Researcher: A phenylalanine sits on a loop at this site on uL23, a large ribosomal subunit protein from Spirochaetota. The binder is an antibody Fv.

Target: MKLEYHNIIYKPAFNEKSTNLQGQNKYTFYIHQDANKKMVAEAVSNLFNVKVINVNIVNLPRKAKQRDRFHPGFTNFRKKAIVTIAKGQQIKELIVE

Starting Fv: VH: QVQLQESGPGLVKPSETLSLTCAVSGYSISSDDSWGWIRQPPGKGLEWIGSIYSNGTTLYNPSLKSRVTISVDTSKNQFSLKLSSVTAADTAVYYCAGLDQETFNFYNWGQGTLVTVSS VL: QSVLTQPPSVSAAPGQKVTISCSGSSSDIKYRPVSWYQQLPGTAPKLLIYDNSDRASGIPDRFSGSKSGTSATLGITGLQTGDEADYYCGTFIILLGTVFGGGTKLEIK

A model of the two together, with the target as the first chain:
């Protein structure tokens, strides 16, 4: 099965917690619902040309809109991955300059 | 009401740097805010230039990335765009916009300013 | 070339319904949030729809968004002459950033 890497890694997370983790060489991404650690490691390694040491997957709670049960306020991104990369490397596209 | 307004020279010579400022009124900007720049060549579609997110992280359109700088000056309640080494292909209406960094949509847009690149 | 493909134009009479499609050219947009923007002649774009189907503040419910397979759709019912505009879909793709479709001109005849 051919699986394009940008279909595994959707977008970076920019919240304060995710940004603070960059000091520990950790980068947070929203990922495909069916992605596993191996798929994420391969995708990040190839998209950003870095060595991935570890991947932690976080399942996000599904949040329904409280005002209208016929228009649930679900996002399409229900999984995050916290990806640790090798010492001395950075994902230059995501660092604060 | 929060309003965004682009300003800068309307004419820029080839090889020079296009420099634009977006003034924000009705709201005091902070490092927690996210902003973007989008352009539209005359008669053509929208092209994202880049965005600046909370804590100063920037993402740029790969086709422009080596030429683009986006920055925020909270003391002046402004953010800015610099695009270096311009050519006629950079002639466009330039929009600044407010960005929701959780949904990645541009919810508030300036009026746009035409920048022409010509000798 | 745009990653997101839209028809160049659509037309309909006042009071009718119209749909505008947005399809992915390089990948399945099924799992990505899609936004829609309206650009009235001579004006800046305005956000209509975000997260596939959520209307932006102040947008009437005759504007709707949906996705099926690799295609997102903007629906407009009860067409008014003031709806004559260019409509753009947009999404975010890692390493490419925000990408917009090529735009669709809606003509009201």
């Amino acid at each position: 099965m051919k699986l394009e890497y940008h279909n595994i890694i959707y977008k970076p997370a920019f919240n304060e917690k995710s940004t603070n983790l960059q000091g520990q060489n950790k980068y947070t991404f929203y990922i495909h619902q069916d992605a596993n650690k191996k798929m994420v490691a391969e995708a990040v390694s190839n998209l950003f040309n870095v060595k991935v040491i570890n991947v932690n997957i976080v399942n996000l709670p599904r949040k329904a809109k409280q005002r209208d049960r016929f228009h649930p306020g679900f996002t399409n991104f229900r999984k995050k991955a916290i990806v640790t990369i090798a010492k001395g490397q950075q994902i230059k596209e995501l660092i604060v300059e | 009401q929060v309003q965004l307004q682009e300003s800068g020279p309307g004419l820029v010579k080839p090889s020079e740097t296009l420099s634009l400022t977006c003034a924000v009124s009705g709201y005091s900007i902070s490092s927690d805010d996210s902003w973007g720049w989008i352009r539209q060549p005359p008669g053509k579609g929208l092209e994202w230039i880049g965005s600046i997110y909370s804590n100063g992280t920037t993402l740029y359109n790969p086709s422009l990335k080596s030429r683009v700088t986006i920055s925020v000056d909270t003391s002046k309640n402004q953010f800015s765009l610099k695009l270096s080494s311009v050519t006629a292909a950079d002639t466009a209406v330039y929009y600044c916009a407010g960005l929701d960094q959780e949904t990645f949509n541009f919810y508030n847009w300036g009026q746009g300013t035409l920048v022409t690149v010509s000798s | 070339q745009s990653v997101l493909t839209q028809p160049p134009s659509v037309s309909a009479a006042p009071g009718q319904k119209v749909t505008i499609s947005c399809s992915g050219s390089s990948s399945d947009i099924k799992y990505r949030p899609v936004s829609w923007y309206q650009q009235l002649p001579g004006t800046a774009p305005k956000l209509l729809i975000y997260d596939n189907s959520d209307r932006a503040s102040g947008i009437p419910d005759r504007f709707s968004g949906s996705k099926s397979g690799t295609s997102a759709t903007l629906g407009i019912t009860g067409l008014q002459t003031g709806d004559e505009a260019d409509y753009y879909c947009g999404t975010f793709i890692i390493l490419l950033g925000t990408v917009f479709g090529g735009g669709t001109k809606l003509e009201i005849k």

Modeller: Structures and binding changes here are all computed, never measured. Numbering is sequential along each chain. Binder residues carry HC (heavy) or LC (light); unlabelled ones, like that phenylalanine, F14, are the target's. Each round alters the reference, the best design so far.

Researcher: What happens with HC Y53I + HC G56W + LC P33I + LC F92Q?

Modeller: Predicted affinity decreases sharply, and no reliable pose emerges. Originally HC Y53 rests on F14, HC G56 grazes V96, LC P33 meets F77, and LC F92 covers K11 and P12. No single change can be blamed.

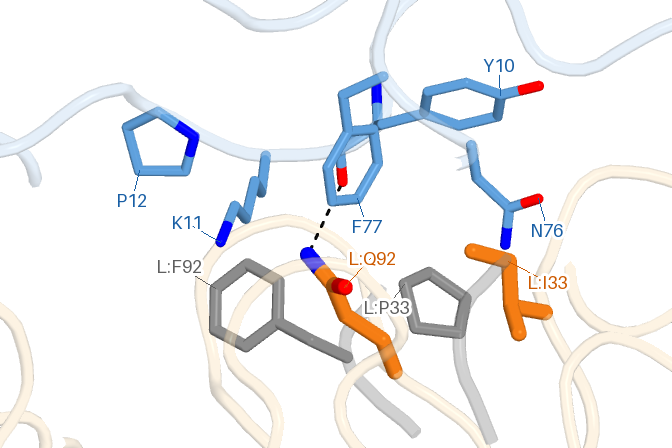
LC F92Q and LC P33I near K11, P12 and F77, with old side chains gray, new ones orange and target residues blue. Throughout, dashed lines are the polar contacts of just the one model drawn; some don't hold up in repeat predictions, and the text doesn't count them.

Researcher: And HC Y53F alone, in CDR-H2?

Modeller: Predicted binding is about level, so the reference stays. Either ring lies against F14, suggesting the hydroxyl is dispensable.

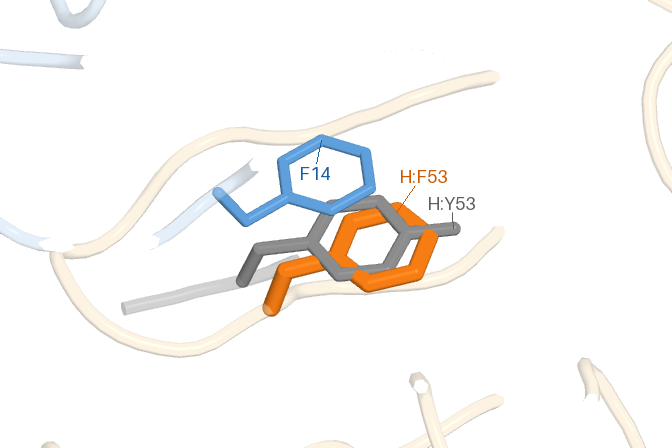
HC Y53F beside F14.

Researcher: How about LC I94L, in CDR-L3?

Modeller: It underperforms in silico. Isoleucine contacts H6, I9, K11, P12 and F48, and pairs backbone to backbone with Y10. Leucine keeps only I9 and F48, and the pose shifts. Side-chain shape seems to matter here beyond hydrophobicity.

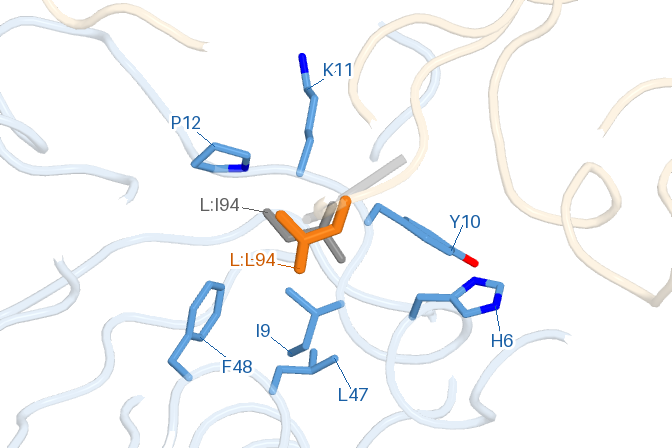
LC I94L among H6, I9, Y10, K11, P12 and F48.

Researcher: What about HC S34G + HC Y53F?

Modeller: The pair comes out ahead in the prediction and becomes the reference. HC F53 stays on F14, while HC T57 and LC Y31 gain hydrogen bonds involving L94 and Y10, respectively. Since HC Y53F alone is neutral, the glycine probably helps, perhaps by letting CDR-H1 settle differently: neither residue at HC 34 steadily touches the target.

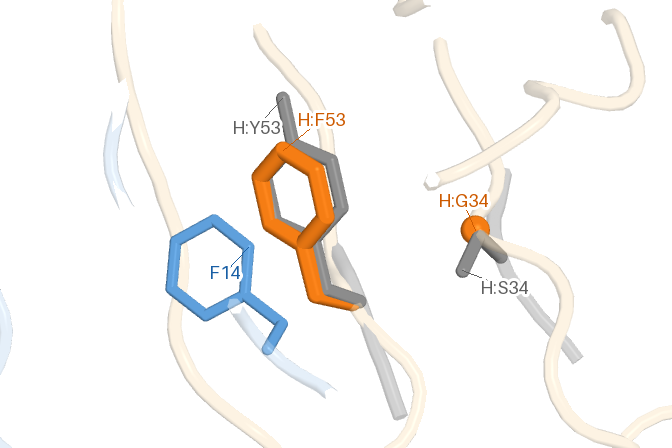
HC Y53F and HC S34G, with F14.

Researcher: Next, HC T103I + LC L95I?

Modeller: They are predicted to bind worse. HC 103 loses its faint touch on K11, and LC 95 keeps L47 but lets go of F48. Either change could be responsible.

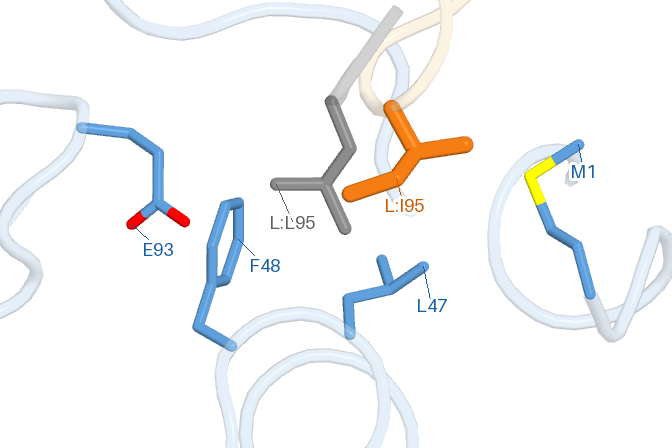
LC L95I near L47 and F48.

Researcher: What does LC F92Y do in CDR-L3?

Modeller: Predicted affinity increases, making this the reference. Oddly, phenylalanine lies on K11 and P12, whereas tyrosine has no steady contact in this model. New hydrogen bonds join LC S27 to H6 and LC D51 to the N76 backbone, so the benefit may be indirect.

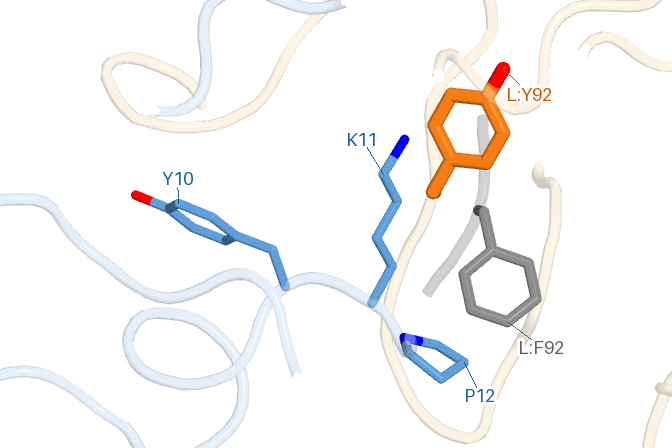
LC F92Y beside Y10, K11 and P12.

Researcher: And HC D32G, in CDR-H1?

Modeller: The calculation sees little difference, and the reference stands. Neither residue holds the target, though the bond from LC S27 to H6 disappears.

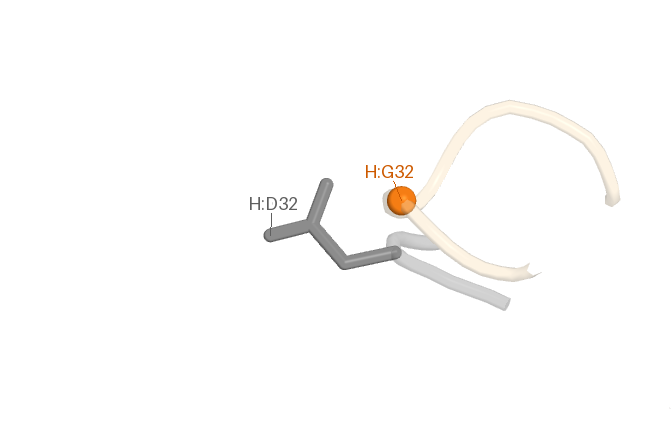
HC D32G, with no target residue near enough to draw.

Researcher: How does HC D32E + HC T58I + LC R32H + LC L95T fare?

Modeller: It outperforms the reference in silico and replaces it. LC H32 keeps arginine's hydrogen bonds to N7 and the H6 backbone, and adds packing on Y10, which suits a ring. HC E32 brushes R67, HC 58 still skims E93, and LC T95 largely gives up leucine's hold on L47 and F48. Elsewhere, HC Q101 gains a hydrogen bond to the F14 backbone. The credit cannot be divided among the changes.

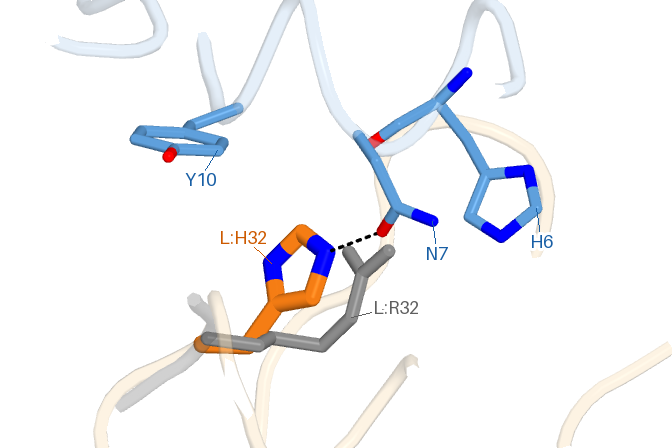
LC R32H with H6, N7 and Y10.

Researcher: What of HC L59F + LC I94V?

Modeller: They come out far behind in the prediction. HC F59 extends beyond F14 to P12, E93 and L94, but LC V94 retains only H6, losing I9, Y10, K11, F29 and F48. That fits a need for isoleucine, although the new phenylalanine may contribute.

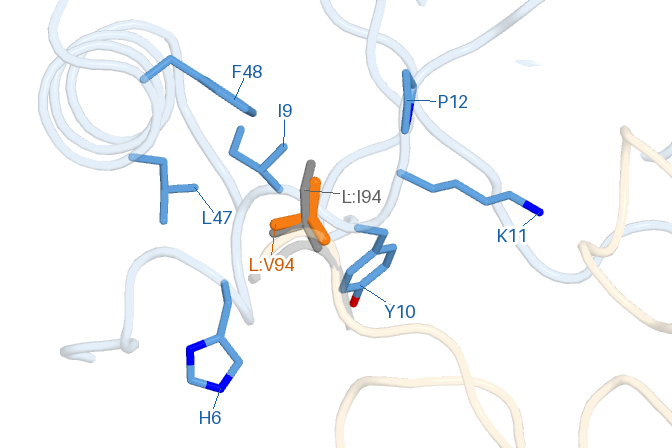
LC I94V among H6, I9, Y10, K11 and F48.

Researcher: And LC Y31G + LC I93V?

Modeller: The calculation disfavors them. LC Y31, in CDR-L1, spreads over L3, N7, Y10 and H32, while glycine merely grazes Y10 and F77. LC 93 keeps H6 either way, so the missing ring is the likelier cause.

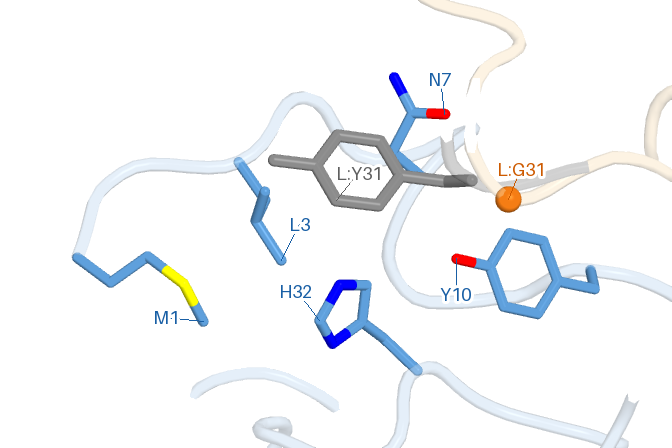
LC Y31G near L3, N7, Y10 and H32.

Researcher: What happens with HC F53D?

Modeller: Predicted affinity decreases steeply. Aspartate still reaches F14, but a small charged group is probably a poor partner for that nonpolar ring. Nearby, HC T57 loses its packing and hydrogen bond with L94.

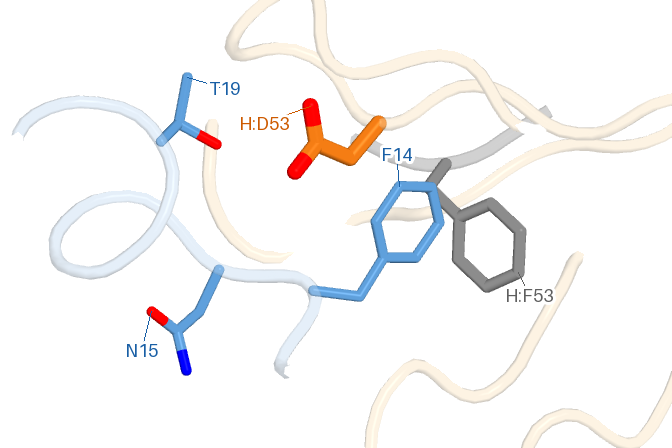
HC F53D near F14, N15 and T19.

Researcher: And LC P33I by itself, in CDR-L1?

Modeller: It is predicted to bind worse. Both residues touch F77, so that contact doesn't explain it. Proline's rigidity may help shape the loop.

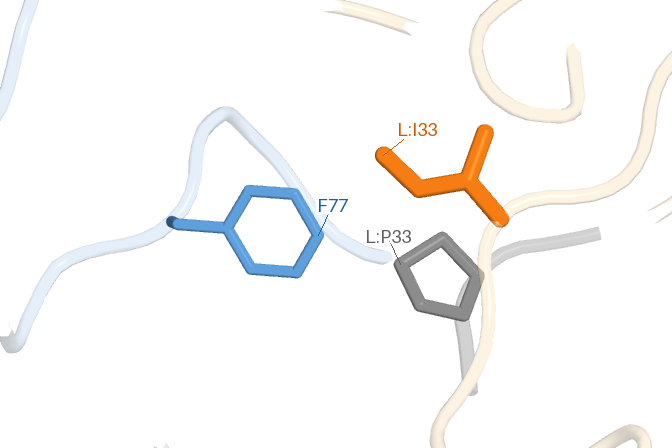
LC P33I beside F77.

Researcher: How about LC S27G + LC P33A + LC D51P + LC Y92R?

Modeller: The set underperforms badly in silico, with no trustworthy pose. In the reference, LC S27 hydrogen-bonds to N7 and LC D51 to N76, LC P33 meets F77, and LC Y92 now rests on K11 and P12. Arginine could repel K11, but no cause is isolated.

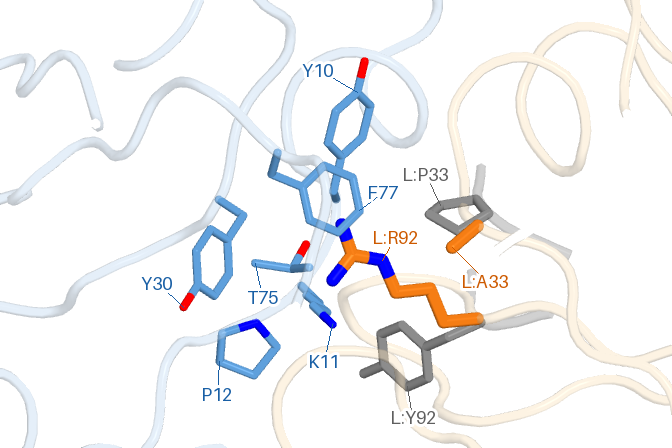
LC Y92R and LC P33A laid onto the earlier design's pose, near K11, P12 and F77.

Researcher: What about HC N55H + LC Y31M?

Modeller: This pair comes out behind in the prediction. HC H55 still touches T19 but lacks asparagine's hydrogen bond to it. LC M31 keeps L3, N7 and H32 but loses Y10, which may prefer an aromatic partner. Either loss could matter.

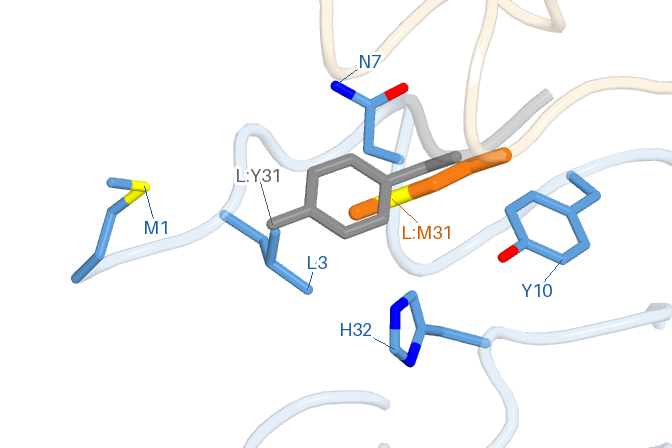
LC Y31M with L3, N7, Y10 and H32.

Researcher: And HC I58R, in CDR-H2?

Modeller: Predicted affinity is essentially unchanged, so the reference remains. Isoleucine skims E93; arginine skims E93 and E97 without forming a salt bridge, despite the opposite charges.

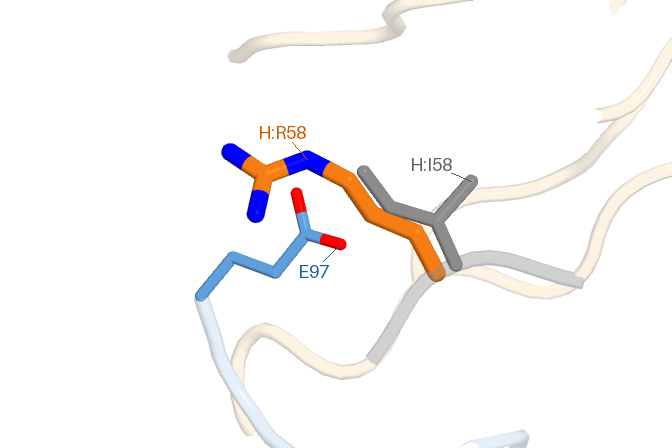
HC I58R near E97.

Researcher: What does HC F53L do?

Modeller: It is strongly disfavored by the calculation. Leucine touches F14, but HC T57 and HC L59 lose their packing there, and HC Q101 loses its bond to the F14 backbone. A flat aromatic ring seems to organize this cluster in a way leucine cannot.

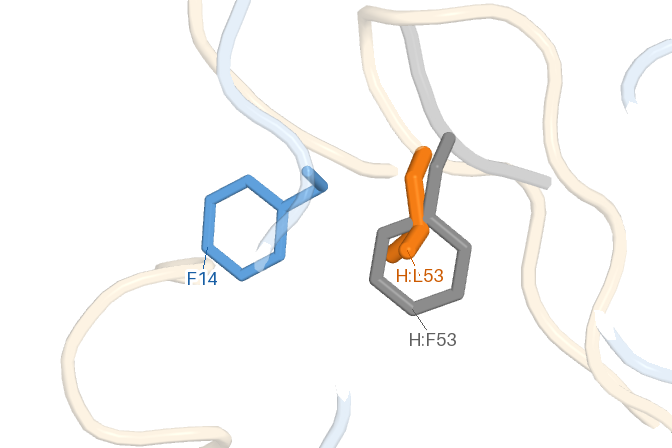
HC F53L beside F14.

Researcher: And HC D100S + HC Y107F + LC P33Y + LC S57T?

Modeller: Predicted affinity decreases. HC S100 forfeits aspartate's salt bridge to R67, and LC 33 trades F77 for Y10. HC F107 adds H71 to its contacts with F70 and P72, while LC 57 goes from brushing P72 to hydrogen-bonding with Q66. The lost bridge and proline are plausible causes, neither isolated here.

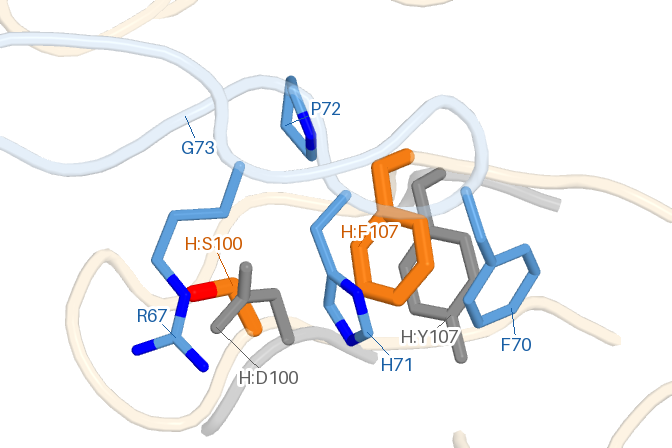
HC Y107F and HC D100S near R67, F70, H71 and P72.

Researcher: Which design is best overall?

Modeller: The one carrying HC D32E + HC S34G + HC Y53F + HC T58I + LC R32H + LC F92Y + LC L95T. It is predicted to bind far better than the start, with a confidently modelled interface.

Final Fv: VH: QVQLQESGPGLVKPSETLSLTCAVSGYSISSEDGWGWIRQPPGKGLEWIGSIFSNGTILYNPSLKSRVTISVDTSKNQFSLKLSSVTAADTAVYYCAGLDQETFNFYNWGQGTLVTVSS VL: QSVLTQPPSVSAAPGQKVTISCSGSSSDIKYHPVSWYQQLPGTAPKLLIYDNSDRASGIPDRFSGSKSGTSATLGITGLQTGDEADYYCGTYIITLGTVFGGGTKLEIK

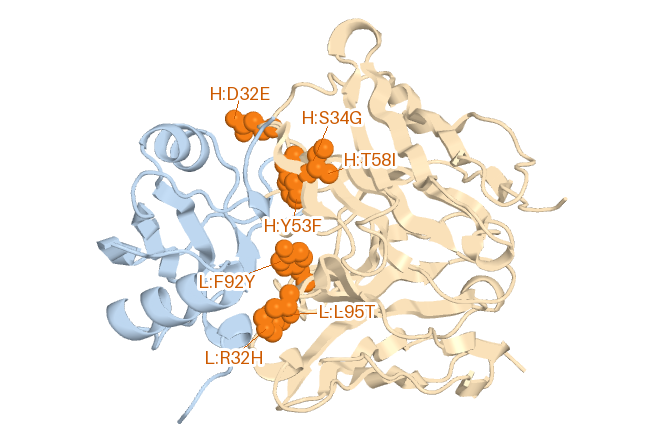
The whole final complex, target pale blue and binder pale orange, with side chains that differ from the start as orange spheres.

Researcher: So what does this target want from a binder?

Modeller: The predictions favor an aromatic ring at HC 53 against F14, flanked by HC T57, HC L59 and HC F104, with glycine at HC 34. Along the stretch from H6 to P12, they favor isoleucine at LC 94, tyrosine at LC 92 and probably at LC 31, and a hydrogen-bonding side chain such as histidine at LC 32. Proline is preferred at LC 33, by F77.

The best model also pairs HC N55 with T19, HC D100 with R67 and LC D51 with N76, though none is tested alone. HC 32 and HC 58 appear tolerant. The predictions argue against aspartate or leucine at HC 53, and against treating hydrophobic residues as interchangeable at LC 94.